Nanobody edits against a bacterial GIY-YIG nuclease family protein

The nanobody covered a surface of the target, a bacterial GIY-YIG nuclease family protein, where a strand with aromatic side chains and accessible backbone ran beside a leucine-rich helical patch, with charged residues at the rim.

Target sequence: MPQHEYFVYIMASSTGTLYVGVTSNLEKRVVEHQQGLIEGFTKKYGCNKLIYFEQTSDVRSALEREKQIKNWRREKKQNLLKTLNPQWKDLSLEW

Starting nanobody: QVQLVESGGGLVQPGRSLRLSCAASGYSSPYWTAAWYRQAPGKQRELVASIIGPSVTNYADSVKGRFTISRDNGKNTVYLQMNSLKPEDTAVYYCNVNGDYYWGQGTQVTVSS

Numbering runs sequentially along each chain, without an antibody scheme, and residues belong to the binder unless labelled as the target's. At the start, CDR1 lay along target Y52 to S57, CDR2 covered target L84, L91 and E94, and CDR3 reached target E54 and R65. All structures and binding changes were computed, not measured in the lab. Each candidate was made from the incumbent, the best design up to that point.

1. With S29Y and T33W, computed binding went down sharply. S29 had rested on target T56 and hydrogen-bonded to the target S57 backbone, while T33 had sat against target Y52 and L84 and bonded to the target F53 backbone. No reliable pose emerged. Large rings may have crowded either site, and both edits were dropped.

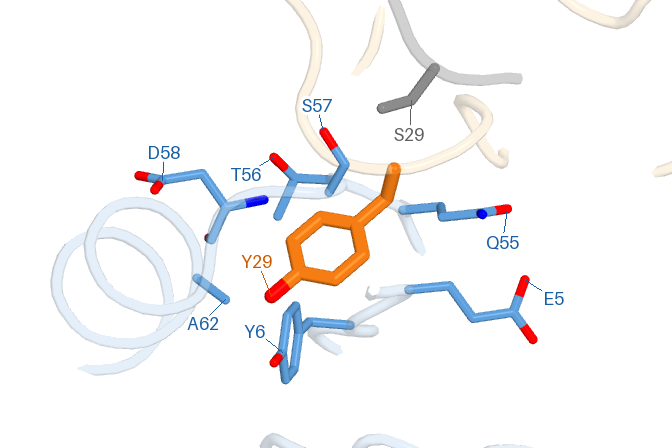
S29Y laid onto the earlier pose near target Q55, T56 and S57, with the old side chain gray, the new one orange and target residues blue. The close-ups each come from a single predicted structure, whose polar contacts are dashed; the text follows the consensus of the predictions, so the two can differ.

2. The candidate carrying I52V and N98Q was predicted to bind far more weakly and was discarded. I52 had filled the space among target Y52, L84 and L91, and N98 had met target E54, Q55 and R65. The new complex was too uncertain to interpret, though either change in length could have spoiled a close fit.

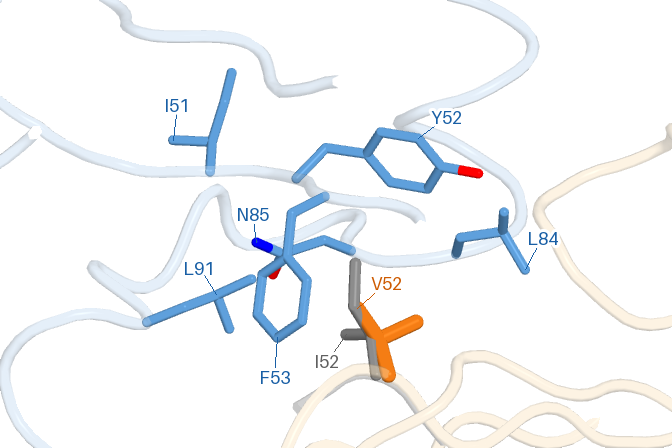
I52V among target Y52, L84 and L91.

3. P30K sent computed binding up, and this candidate became the incumbent. Proline had leaned on target Q55, whereas lysine found no lasting partner. The S28 backbone and S29 gained hydrogen bonds to target Q55, and Y31 settled on target F53, while W32 lost its hold on both. Replacing the rigid proline probably helped by letting CDR1 rearrange.

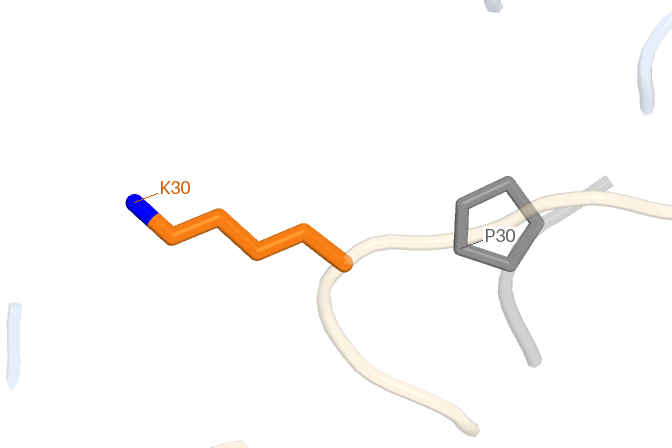
P30K with the old binder laid onto the new pose and no target residue near enough to draw.

4. Computed binding went down with G53D and S55N, so neither was kept. S55 had hydrogen-bonded to target E94, which asparagine only grazed, and position 53 brushed target F53 before and after. The lost bond was a plausible cause, although replacing a flexible glycine could also have strained CDR2.

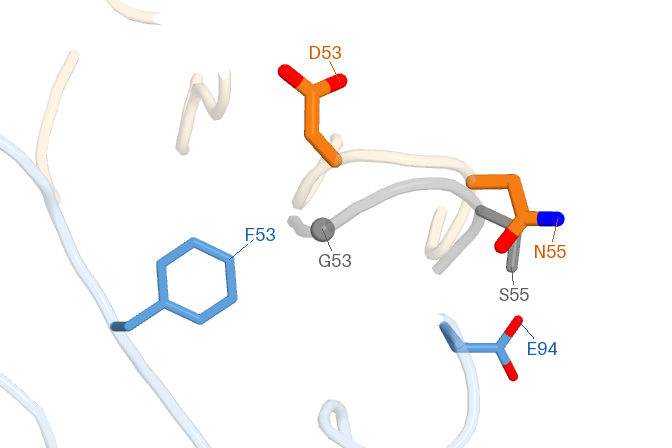
S55N and G53D beside target F53 and E94.

5. P54T left computed binding about the same, and the incumbent stood. Threonine exchanged proline's packing against target E94 for a hydrogen bond, and N58 moved its bond from the backbone of target L84 to that of target T83. These trades appeared to be roughly even.

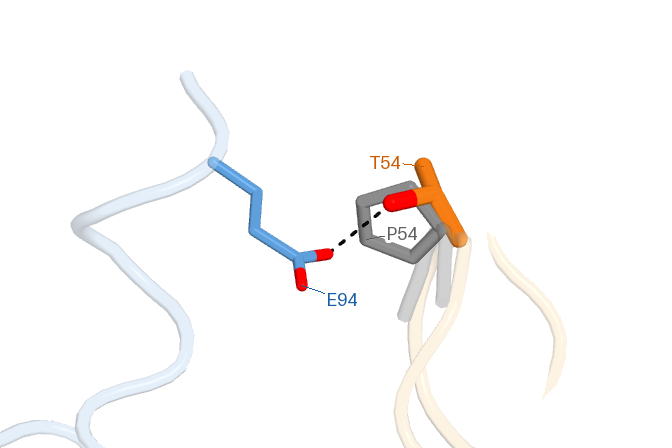
P54T next to target E94.

6. Y27N with Y101V was predicted to bind much more weakly and was set aside. Position 27 lost its faint touch on target Q55, while valine still lay against target R65. V56 gained contact with target E94, but S28, T33 and S50 lost interactions with target Q55, L84 and T83, respectively. One or both tyrosines may have helped seat the loops.

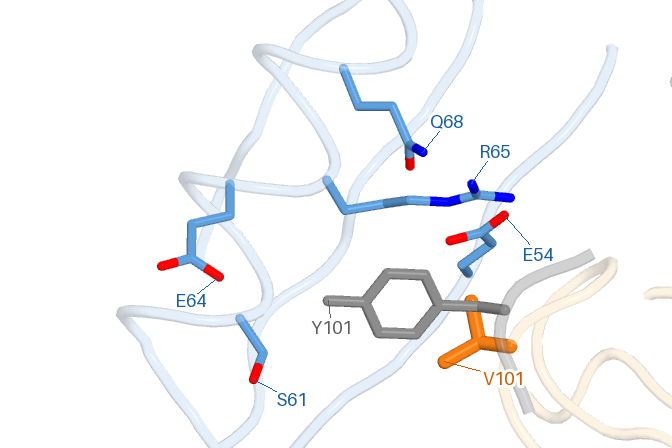
Y101V near target E54, S61 and R65.

7. After G99N and D100S, computed binding went down, leaving the incumbent in place. Unlike the lightly touching glycine, N99 pressed on target Y52 and E54 and bonded to the target F53 backbone. Serine, however, gave up the salt bridge to target R65. The binder shifted and CDR1 lost hydrogen bonds to target Q55, so the losses apparently outweighed the new contacts.

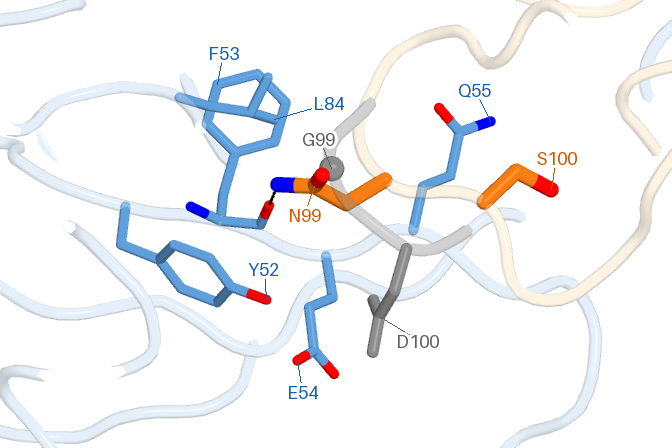
G99N and D100S near target Y52, F53, E54 and Q55, with the old binder laid onto the new pose.

8. The S28N and Y101R candidate was predicted to bind about as tightly as the incumbent and was not adopted. Positions 28 and 29 lost hydrogen bonds to target Q55. Arginine kept tyrosine's packing against target R65 and added a bond to target S61, but brought two positive charges close together. Gains and costs may have cancelled.

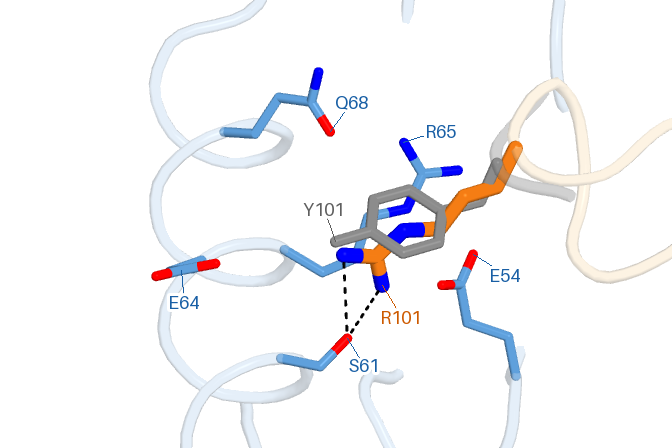
Y101R beside target S61, E64 and R65.

9. N58G and D100G drove computed binding far down and were dropped. N58 had bonded to the target L84 backbone and rested on target P86, and D100 had paired with the charge of target R65. Glycine offered no side chain for either role, and the binder could not be placed with confidence. Either loss might have been responsible.

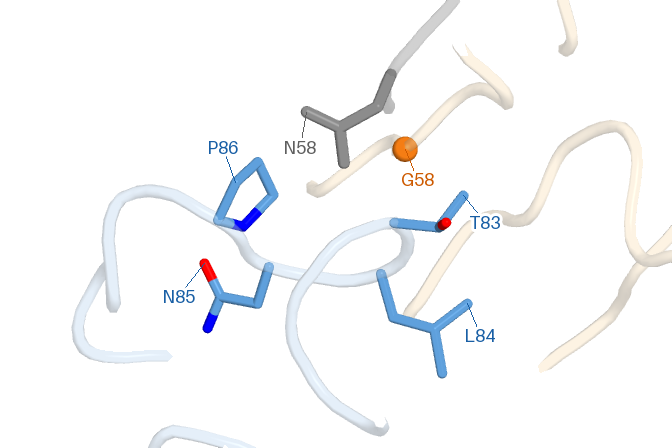
N58G beside target T83, L84, N85 and P86.

10. With T33A and I52L, the candidate was predicted to bind more tightly, and both edits were carried forward. Alanine lost the bond to the target F53 backbone but stayed against target Y52 and L84. Leucine kept target Y52, L84 and L91 while trading target F53 for target N85. In CDR1, W32 regained target F53 and Q55 and K30 met target Q55, as the contacts S28, S29 and Y31 had gained in candidate 3 disappeared. The two nonpolar side chains may have fitted the hydrophobic patch better, but neither was tested alone.

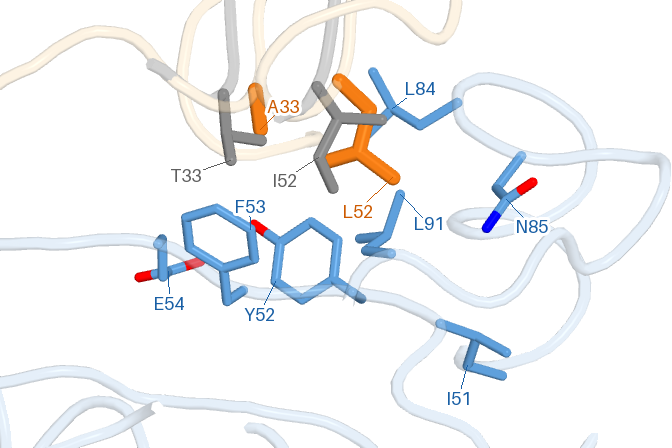
I52L and T33A among target Y52, F53, L84, N85 and L91.

11. Computed binding went down steeply with K30D and S50I, and neither was retained. K30 had lain against target Q55, and S50 had nestled against target T83 and L84, bonding to the former's backbone. No dependable pose remained. Isoleucine's bulk and lack of a hydroxyl offered one explanation, and the new negative charge in CDR1 another.

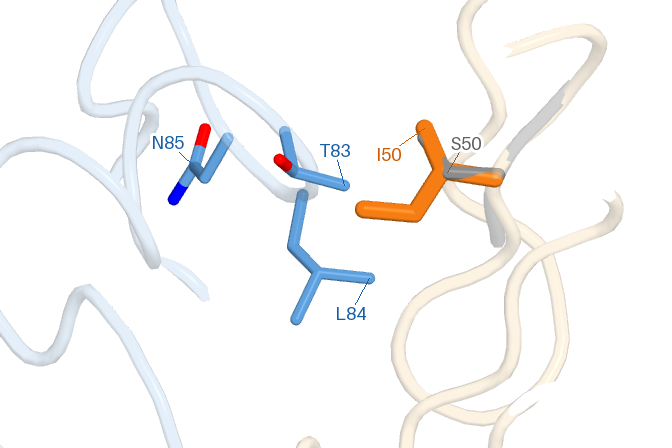
S50I laid onto the earlier pose beside target T83, L84 and N85.

12. Y31I and P54G moved computed binding up, giving a new incumbent. Neither residue at position 31 held a stable contact. G54 replaced proline's packing with a backbone hydrogen bond to target E94, and the S55 backbone gained one too. Packing against target Q55 passed from K30 and W32 to S29. Removing proline freed a backbone NH, which plausibly suited the carboxylate, though Y31I may have contributed indirectly.

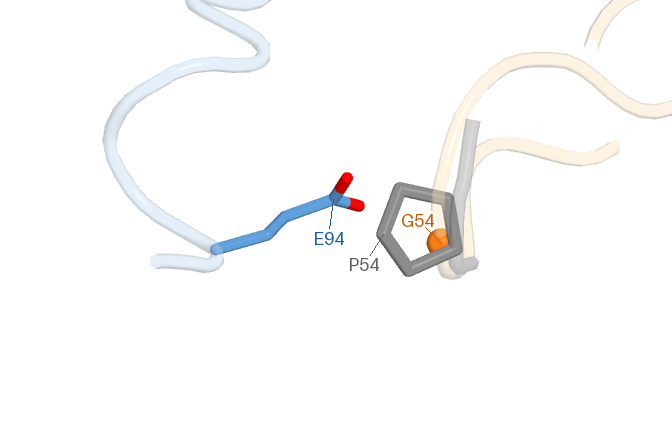
P54G next to target E94.

13. The candidate with L52F and D100W was predicted to bind far more weakly and was discarded. L52 had fitted among target Y52, L84, N85 and L91, whereas D100 by then only skimmed target W72 and K76. With no trustworthy pose, crowding by phenylalanine was a reasonable guess, but the tryptophan could not be excluded.

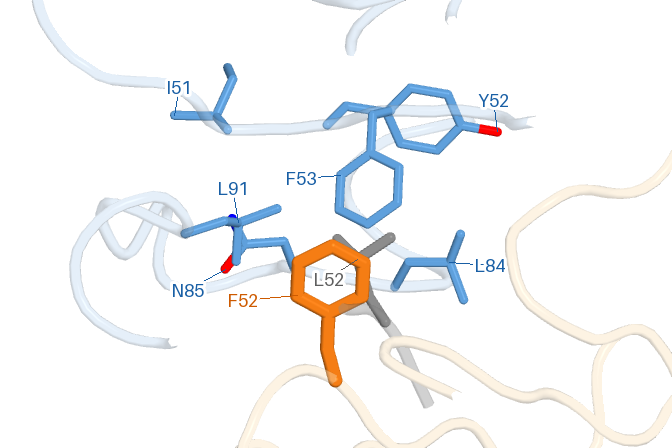
L52F among target Y52, L84, N85 and L91.

14. Computed binding was essentially unchanged by K30T, so lysine stayed. Both side chains only grazed target Q55, and S29 switched its hydrogen bond from the backbone of target Q55 to that of target S57. This suggested that P30K had helped through the loss of proline more than through added charge.

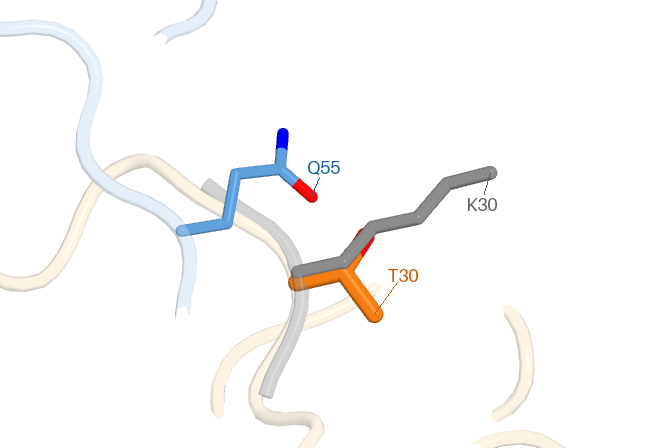
K30T near target Q55.

15. N58Y alone sent computed binding far down and was rejected. Asparagine's small amide had bonded to the target L84 backbone while fitting against target P86. Tyrosine yielded no convincing pose. Together with the glycine in candidate 9, this pointed to a need for a compact polar side chain here.

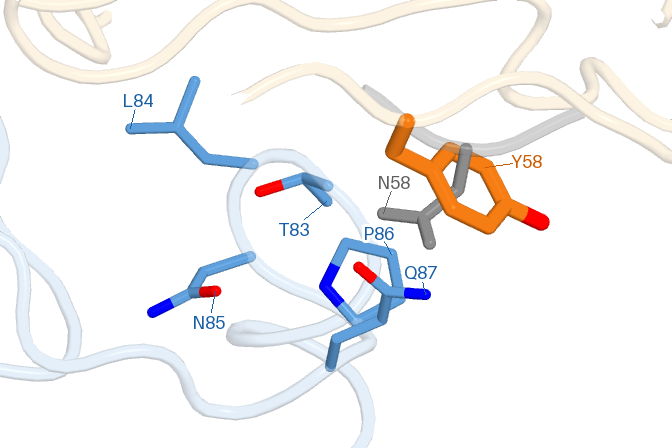
N58Y beside target L84, N85, P86 and Q87.

16. The S29T candidate was predicted to bind about as tightly as the incumbent, which was retained. Threonine preserved the hydrogen bond to the target Q55 backbone and the packing against target Q55 and T56, and also reached target S57. Either small hydroxyl side chain seemed to serve.

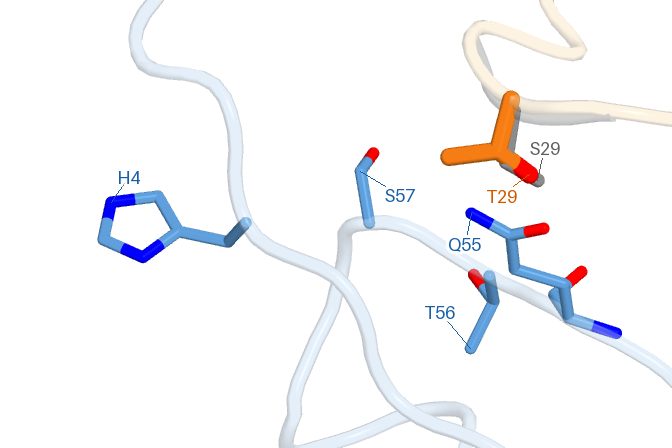
S29T alongside target H4, Q55, T56 and S57.

17. With Y27Q and I51M, computed binding went down a long way, and both were dropped. Y27 had hydrogen-bonded to the target Q55 backbone, while I51 had scarcely reached target L84. The candidate's placement was uncertain. Losing the ring could have unsettled CDR1, or methionine could have disturbed the nanobody's own packing beneath CDR2.

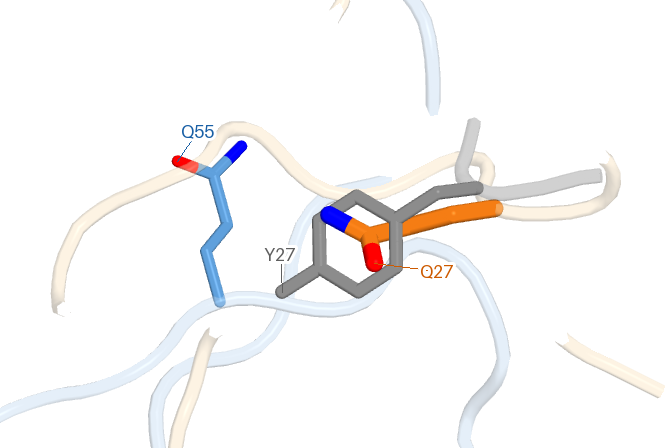
Y27Q laid onto the earlier pose near target Q55.

18. W32L plus I51L was predicted to bind much more weakly and was not kept. L32 lay against target F53 and Q55 but could not supply tryptophan's hydrogen bond to the latter. Position 51 remained at the fringe of target L84. Loss of the broad indole ring was a likely cause, although both candidates that altered I51 had fared badly.

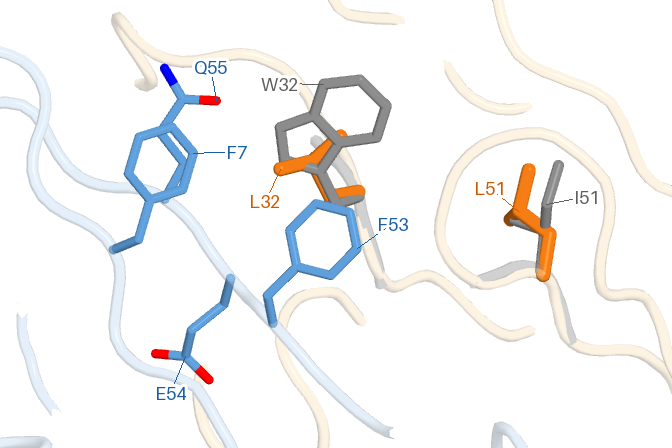
W32L and I51L with target F7, F53, E54 and Q55.

19. Y27F and G54I left computed binding roughly level, and the incumbent stayed. Phenylalanine lost the bond to the target Q55 backbone, while isoleucine kept the backbone bond to target E94 and added packing there. Unless the effects offset each other, neither the tyrosine hydroxyl nor glycine's flexibility was essential.

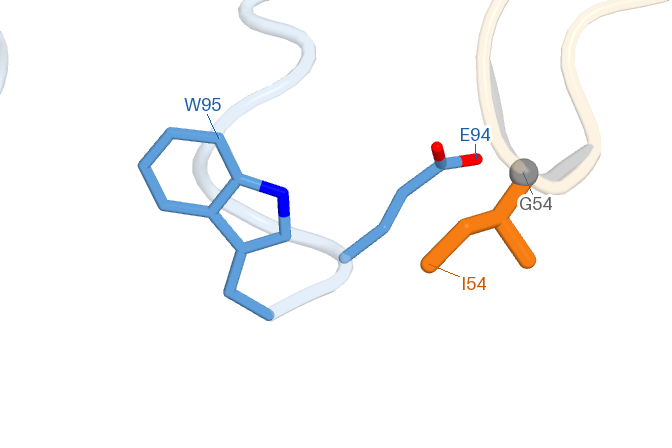
G54I beside target E94 and W95.

The best design overall was candidate 12, carrying P30K, Y31I, T33A, I52L and P54G. It was predicted to bind far more tightly than the starting nanobody, with a confidently modelled interface.

Final sequence: QVQLVESGGGLVQPGRSLRLSCAASGYSSKIWAAAWYRQAPGKQRELVASILGGSVTNYADSVKGRFTISRDNGKNTVYLQMNSLKPEDTAVYYCNVNGDYYWGQGTQVTVSS

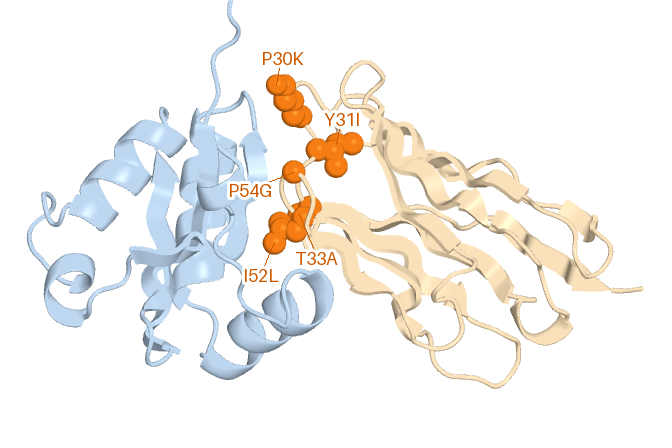
The whole final complex, with the target pale blue, the binder pale orange and side chains that differ from the start as orange spheres.

The predictions favored a closely fitted nonpolar centre, with a small A33 and an aliphatic L52 on the patch formed by target Y52, L84 and L91. Around it they favored compact polar side chains that bonded to target backbone: serine or threonine at 29, serine at 50 and, most directly shown, asparagine at 58. W32 supplied a broad ring for target F53 and a hydrogen bond for target Q55. Target E94 was best served by S55 beside a residue at 54 whose backbone could bond to it, while N98 and Y101 covered target E54 and R65. Position 30 did better with lysine or threonine than with proline.

The predictions argued against large rings at 29, 33, 52 and 58, a bulky nonpolar residue at 50, loss of the aromatic at 27 or 32, valine at 101, and replacement of I51, N98 or D100. Apart from N58Y, these warnings came from paired edits, so the responsible position remained uncertain.